Target, a bacterial SWIM zinc finger family protein (possibly one domain of it): MPAFTPEQIASLAPDAASLKAANGLTNPGKWPLLHASEQALWGHCQGSGKTPYQTAVELHEPAFKCTCPSRKFPCKHGLALLLLHAQRSELFTPAEAPD

Starting binder, a nanobody: QVQLVESGGGLVQAGGSLRLSCAASGATSSLLAMTWFRQAPGKEREFVAAVYWSDGSTTYLPSVKGRFTISRDNAKNTVYLQMSSLKPEDTAVYYCGGWAPIPSWPGGYRLYWGQGTQVTVSS

Backbone model:
Amino acid sequence: MPAFTPEQIASLAPDAASLKAANGLTNPGKWPLLHASEQALWGHCQGSGKTPYQTAVELHEPAFKCTCPSRKFPCKHGLALLLLHAQRSELFTPAEAPD
Amino acid sequence: QVQLVESGGGLVQAGGSLRLSCAASGATSSLLAMTWFRQAPGKEREFVAAVYWSDGSTTYLPSVKGRFTISRDNAKNTVYLQMSSLKPEDTAVYYCGGWAPIPSWPGGYRLYWGQGTQVTVSS
Repeated sequence: MPAFTPEQIASLAPDAASLKAANGLTNPGKWPLLHASEQALWGHCQGSGKTPYQTAVELHEPAFKCTCPSRKFPCKHGLALLLLHAQRSELFTPAEAPD
Repeated sequence: QVQLVESGGGLVQAGGSLRLSCAASGATSSLLAMTWFRQAPGKEREFVAAVYWSDGSTTYLPSVKGRFTISRDNAKNTVYLQMSSLKPEDTAVYYCGGWAPIPSWPGGYRLYWGQGTQVTVSS
């Protein structure tokens, strides 16, 4: 599976603050779930609230989806999924992405 | 299905100004944001500025903040990048981007790109 480079991922970020926040979320301990298929990454990201955010990235476009209330696109959680996969792809278990 | 066309690039001396335009067409009523990126020769594309449809807020690359202003014309699906105090380091192809929903994936979104416009700042 081709992975995005950190530079390609940075080029998608809506601002430096979003990229910095995404880099802060690359700690695997923030992600109770991480899954990959040939077409997508998806997982749950623990935020400050009680319910983790559900985040997905379709790799071909790429395209993004997240339950967070972000007003910026892509959100930091989508960026973090890409960064984490580029850094630690072995942490992603195979699974079909949910709809 | 959003098409984006940039214009307004050119050659300018350091310290000068240029205004870039990006016209959006197609399924524009669902646009979430419009952005400017730039790519210098041999470098990766980098974010420059964005404007968000939800609240009209803007964001900027730190090195251009105070020199560049992104704005939108609500009556037209057009976004501008006003560039002033230009430096040779600003030389790049400038690309317009648009974030929009994907009809076949509810809640999903992607970035659409224009073809780019060249900005050259001479010393």

At the site, the binder's CDR3 lies along a target strand (Ala63 to Lys65) and against the Phe73 to Cys75 loop. CDR1 and CDR2 also meet Phe73, while CDR2 and the framework reach the target's Pro14. Numbering is sequential along each chain, not by an antibody scheme.

All structures and binding effects here are computed, not measured. Each step mutates the baseline, the best design so far.

## Step 1: CDR1 and CDR3

Leu32→Tyr with Arg110→Ala is predicted to be strongly destabilizing for binding. Tyr32 keeps leucine's contact with the target's Phe73 and adds hydrogen bonds to the Ser70 and Arg71 backbone. Ala110, however, cannot make arginine's salt bridge to target Glu61, and the binder's Tyr109 loses contact with Phe64 and Pro74. These losses may outweigh the new bonds.

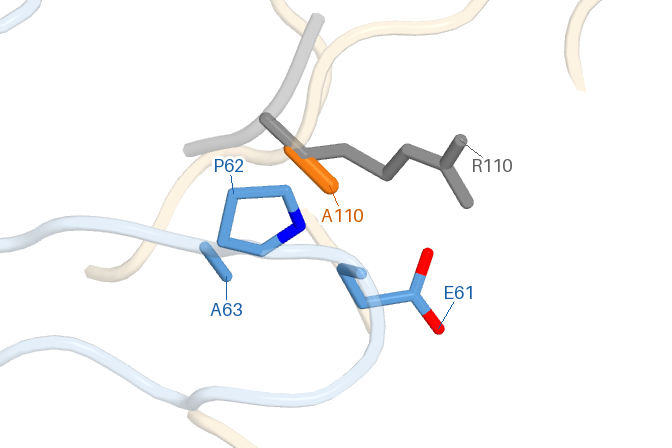
Arg110→Ala near target Glu61 and Ala63, with the old side chain gray, the new one orange and target residues blue. Dashes in these pictures mark polar contacts in a single prediction; some don't hold up in repeat predictions, and the text doesn't count them.

## Step 2: positions 32, 107 and 111

With Leu32→Phe, Gly107→Tyr and Leu111→Pro, modelled target engagement falls below the baseline. Phe32 still meets the target's Phe73, Tyr107 reaches Cys66 and Thr67, and Pro111 touches Glu61. But the binder's Pro106 loses its backbone hydrogen bond to target Lys65, suggesting that the new contacts come at the cost of CDR3's fit.

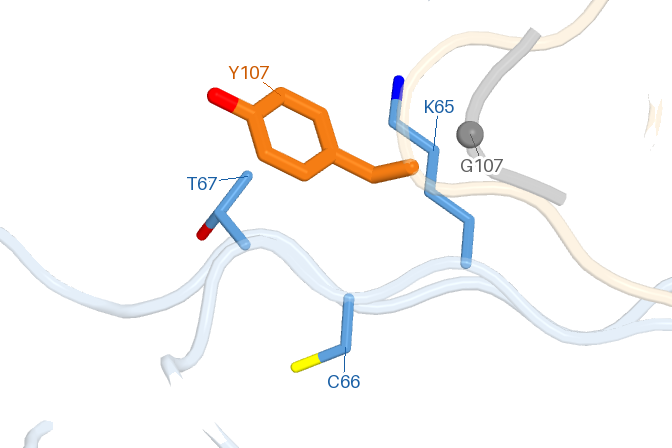
Gly107→Tyr beside target Lys65, Cys66 and Thr67.

## Step 3: within CDR3

Pro106→Leu, Gly107→Tyr and Tyr109→Trp seem to hurt predicted binding badly, leaving no reliable bound arrangement. In the baseline, Pro106 and Tyr109 make backbone hydrogen bonds with the target's Lys65 and Phe64. Such bonds demand precise geometry, which swapping a rigid proline and a flexible glycine could upset.

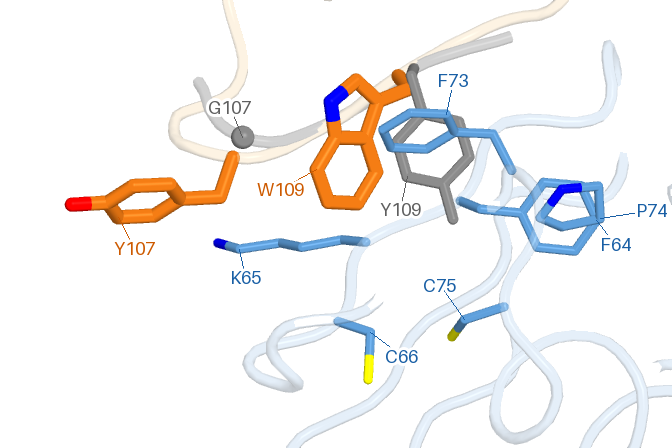
Tyr109→Trp and Gly107→Tyr with target Phe64 to Cys66 and Phe73 to Cys75.

## Step 4: positions 59, 109 and 111

According to the model, Thr59→Ser, Tyr109→Thr and Leu111→Tyr likely diminish binding sharply. The binder finds no dependable placement. Tyr109 normally rests against the target's Phe64, Phe73 and Pro74 and hydrogen-bonds to the Cys75 backbone. Threonine is probably too short to do the same, though the mutations cannot be judged separately.

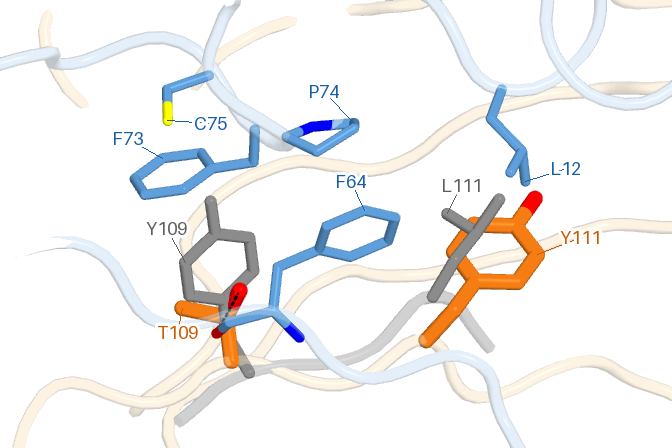
Tyr109→Thr and Leu111→Tyr with target Leu12, Phe64 and Phe73 to Cys75.

## Step 5: positions 59, 102 and 107

With Thr59→Ile, Ile102→Thr and Gly107→Pro installed, the nanobody is expected to be a far inferior binder, and its position becomes uncertain. Isoleucine lacks the hydroxyl that Thr59 offers the target's Pro14 backbone, and proline restricts the loop where glycine left it free. Ile102 only grazed target Ala63.

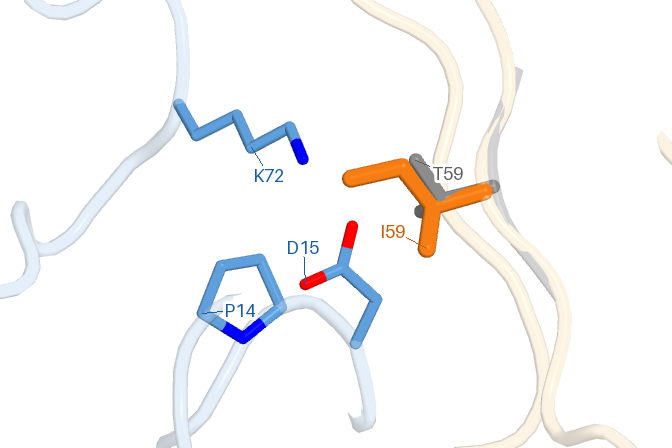
Thr59→Ile, overlaid on the earlier design's pose, near target Pro14, Asp15 and Lys72.

## Step 6: positions 107 and 109

The computed verdict on Gly107→Tyr with Tyr109→Met is strongly destabilizing, with no convincing complex. Methionine is hydrophobic but supplies neither a ring for the target's Phe64 and Phe73 nor a hydroxyl for the Cys75 backbone. Tyr107 still allowed a defined complex in step 2, which casts suspicion on position 109.

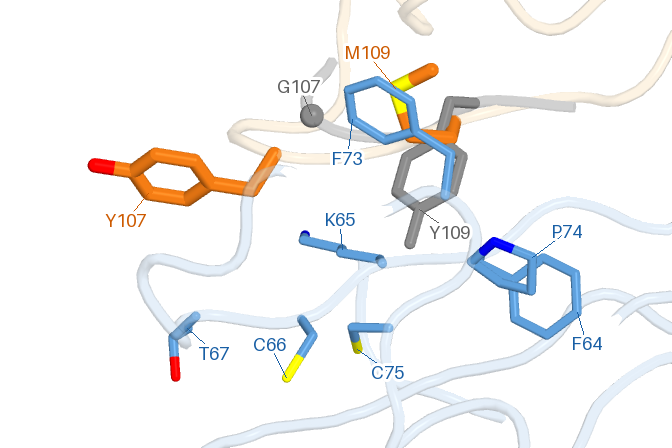
Tyr109→Met and Gly107→Tyr with target Phe64 to Thr67 and Phe73 to Cys75.

## Step 7: positions 52, 55 and 108

Tyr52→Asn, Asp55→Met and Gly108→Ala improve predicted engagement over the baseline. Asn52 trades tyrosine's packing on the target's Lys72 and Phe73 for a hydrogen bond to the Arg71 backbone. Met55 lies against Arg71, which aspartate hardly reached; arginine's long stalk can suit a nonpolar partner. Ala108, like glycine, only brushes the target strand. Elsewhere, the binder's Trp99 gains contact with target Leu12, though its Glu44 sits near the like-charged Glu7.

Better contact with Arg71 plausibly helps, but no mutation is isolated. All three enter the baseline.

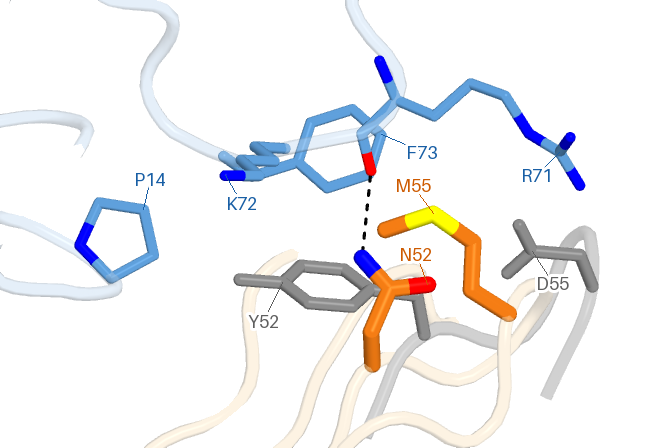
Tyr52→Asn and Asp55→Met near target Pro14 and Arg71 to Phe73.

## Step 8: positions 59, 99 and 107

In the prediction, Thr59→Leu, Trp99→Tyr and Gly107→Tyr seem to hurt binding severely. No trustworthy arrangement emerges. Trp99 spans the target's Leu12, Phe64, Phe73 and Pro74, a hydrophobic patch that tyrosine may cover less fully. Leu59 also gives up the hydroxyl facing target Pro14.

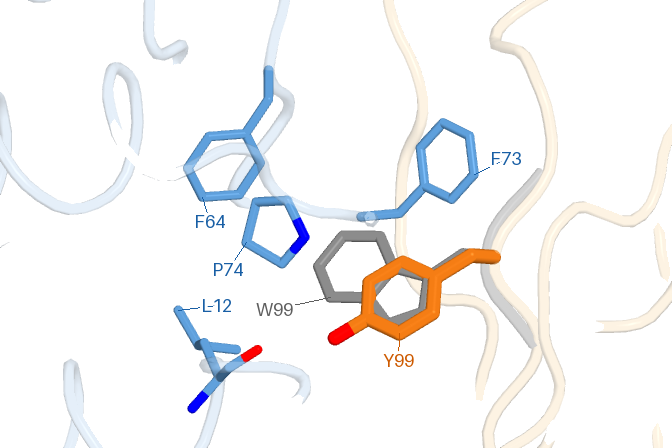
Trp99→Tyr, overlaid on the earlier design's pose, with target Leu12, Phe64, Phe73 and Pro74.

## Step 9: positions 54 and 108

The model says Ser54→Val with Ala108→Leu likely weakens binding a great deal. Val54 loses serine's faint contact with target Arg71. Leu108 presses onto the target's Ala63, Phe64 and Lys65, while the binder's Trp105 loses Ala56, Glu58 and Ala63. The leucine appears to displace a more useful neighbor.

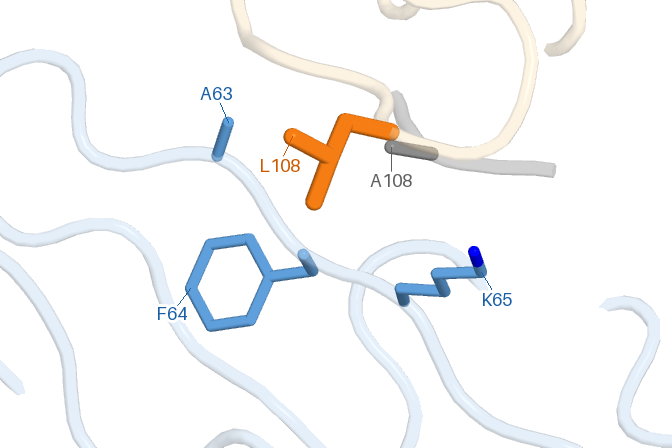
Ala108→Leu against target Ala63, Phe64 and Lys65.

## Step 10: positions 59 and 108

Thr59→Tyr and Ala108→Asn are expected to make a much poorer binder, one the model cannot place reliably. Tyrosine has a hydroxyl, but probably holds it too far out for threonine's bond to target Pro14. Asparagine may crowd the strand that Ala108 merely skims.

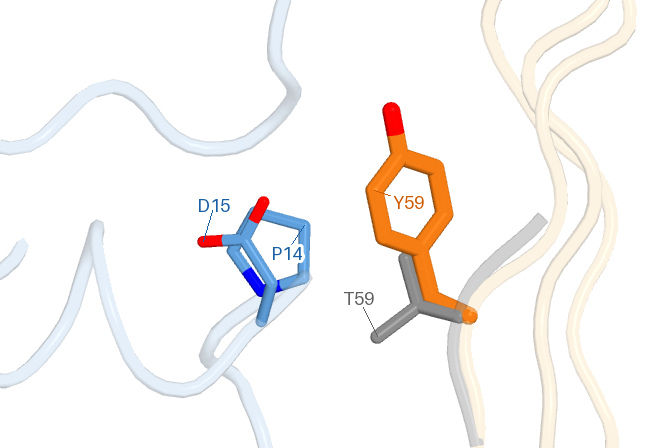
Thr59→Tyr, overlaid on the earlier design's pose, beside target Pro14 and Asp15.

## Step 11: within CDR2

Ser54→Gly with Thr59→Ser is computed to be stabilizing for binding. Ser59 keeps threonine's hydrogen bond to the target's Pro14 backbone and its contact with Asp15, while Gly54 makes no lasting contact. The binder's Glu44 no longer has its unfavorable charge pairing with target Glu7, which may help, though the local contacts do not explain the gain.

Both mutations join the baseline. Ser59 also appeared in step 4, so its companions probably caused that loss.

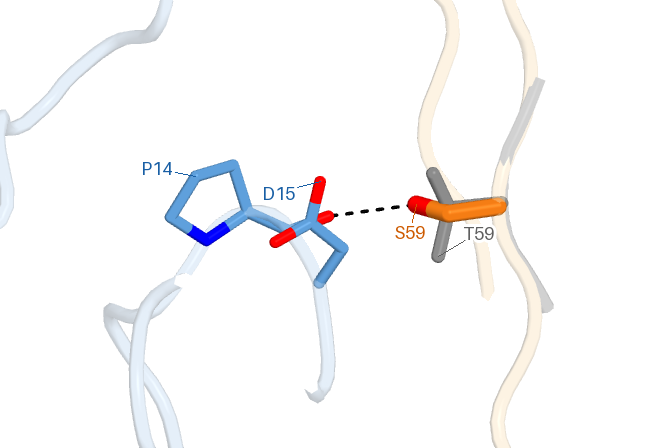
Thr59→Ser beside target Pro14 and Asp15.

## Step 12: positions 55 and 99

Under Met55→Gln and Trp99→Met, modelled engagement drops far below the baseline. The more polar Gln55 scarcely reaches target Arg71. Met99 retains the target's Phe73 but lets go of Leu12, Phe64 and Pro74, suggesting that a slim chain cannot replace tryptophan's broad ring system.

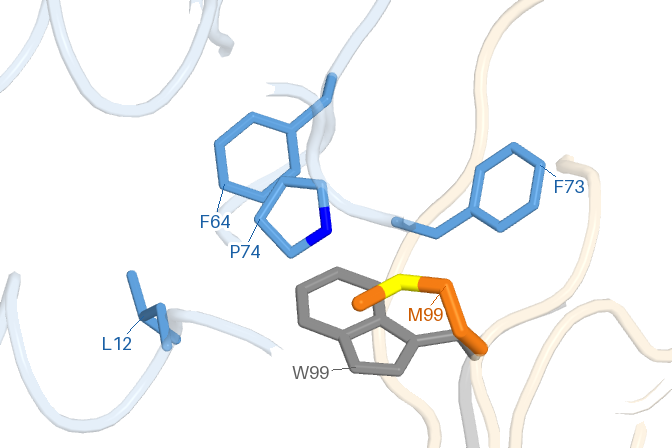
Trp99→Met with target Leu12, Phe64, Phe73 and Pro74.

## Step 13: positions 52 and 107

Asn52→Glu with Gly107→Phe seems very damaging to predicted binding. Glutamate's side chain cannot donate a hydrogen bond as asparagine's can, and the bond to the target's Arg71 backbone disappears. Phe107 settles against target Lys65, but the binder's Trp99 loses Leu12.

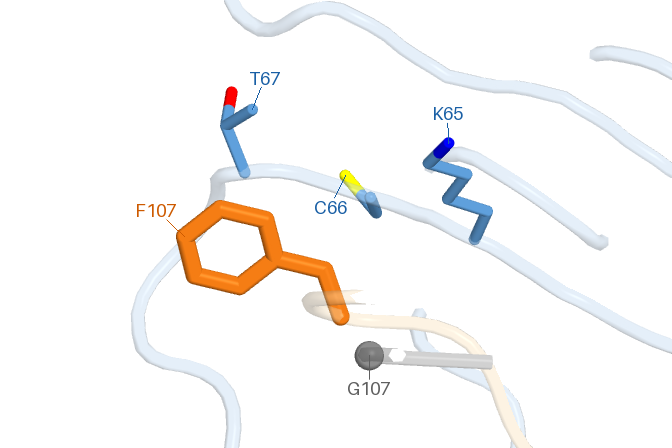
Gly107→Phe beside target Lys65, Cys66 and Thr67.

## Step 14: positions 52, 59 and 109

By the model's account, Asn52→Val, Ser59→Arg and Tyr109→His likely reduce binding greatly, and the complex is left undefined. Each replaces a residue that hydrogen-bonds to target backbone, at Arg71, Pro14 and Cys75 respectively. Valine has no polar side-chain group, arginine is probably too long, and histidine may fall short.

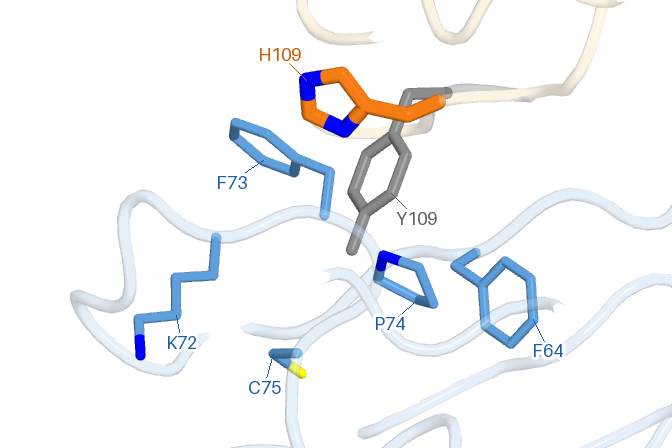
Tyr109→His with target Phe64 and Lys72 to Cys75.

## Step 15: positions 32 and 107

With Leu32→Phe and Gly107→Ala in place, the predicted binder is far inferior. The contacts do not explain this: Phe32 keeps target Phe73, Ala107 remains marginal, and the binder's Trp99 even gains a hydrogen bond to the Phe73 backbone. Position 107 may need a backbone shape that only glycine adopts easily, although Phe32 could equally be responsible.

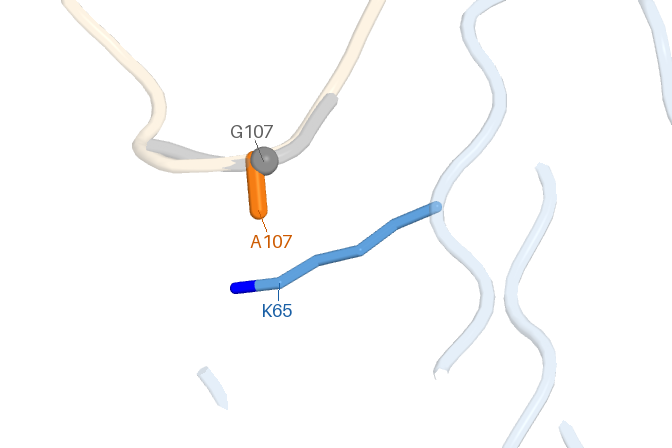
Gly107→Ala beside target Lys65.

## Step 16: positions 99, 107 and 111

Trp99→Phe, Gly107→Leu and Leu111→Thr are predicted to be strongly destabilizing, with no credible docking position. Phenylalanine stays aromatic but offers less surface to the patch between the target's Leu12 and Pro74, and the loop again loses its glycine. Leu111 had only glancing contact with target Leu12 and Pro62.

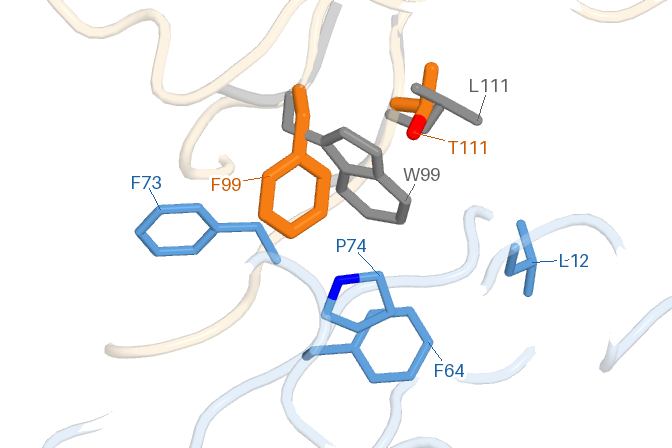
Trp99→Phe and Leu111→Thr, overlaid on the earlier design's pose, with target Leu12, Phe64, Phe73 and Pro74.

## Step 17: positions 52, 55 and 107

Asn52→Asp, Met55→Glu and Gly107→Leu leave computed engagement far below the baseline. Glu55 forms a salt bridge with target Arg71, and Leu107 reaches Lys65 and Thr67. Yet Asp52 loses the bond to the Arg71 backbone, while the binder's Trp99 loses Leu12 and Trp105 loses Ala63. The new charge pair apparently cannot compensate.

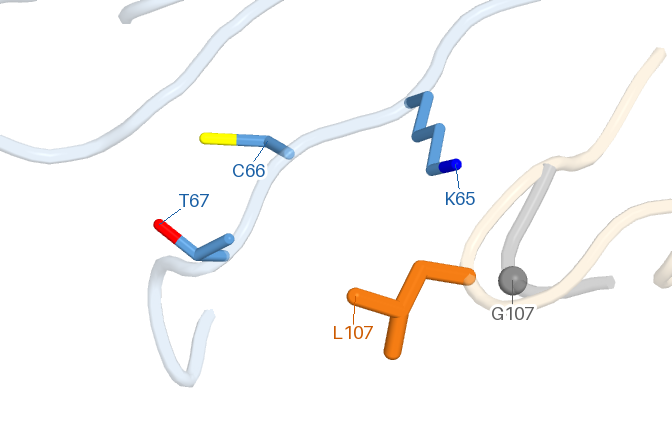
Gly107→Leu beside target Lys65, Cys66 and Thr67.

## The final design

The best design comes from step 11: QVQLVESGGGLVQAGGSLRLSCAASGATSSLLAMTWFRQAPGKEREFVAAVNWGMGSTSYLPSVKGRFTISRDNAKNTVYLQMSSLKPEDTAVYYCGGWAPIPSWPGAYRLYWGQGTQVTVSS

It carries Tyr52→Asn, Ser54→Gly, Asp55→Met, Thr59→Ser and Gly108→Ala. Its interface is confidently modelled, and it is predicted to bind far better than the starting nanobody.

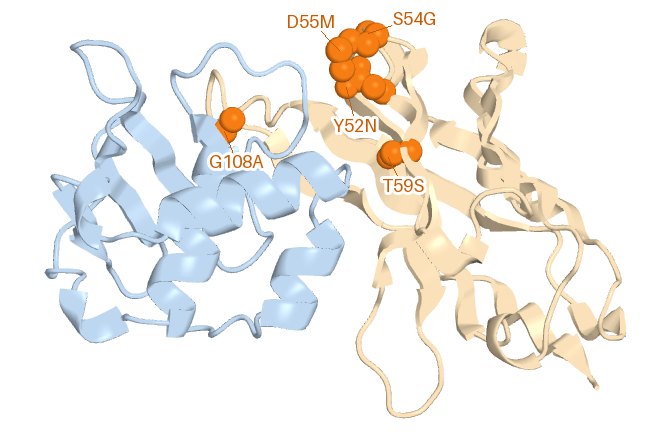
The whole final complex, with the target pale blue, the binder pale orange and the changed side chains as orange spheres.

The predictions favor a binder whose CDR3 covers the hydrophobic patch around the target's Phe64, Phe73 and Pro74, using tryptophan at 99 and tyrosine at 109, with Leu32 alongside. They also favor keeping Trp105 and Pro106 on the target strand and Arg110 paired with target Glu61. In CDR2, the preferred residues are asparagine at 52 for the target's Arg71 backbone, methionine at 55 against that arginine, glycine at 54, and a small hydroxyl side chain at 59 for the Pro14 backbone.

The predictions discourage replacing Trp99, Tyr109 or Gly107, going larger than alanine at 108, and placing aromatics at 32 or acids at 52. Since mutations always came in groups, these preferences are inferences. Across the steps, added contacts tend not to pay when they unsettle CDR3.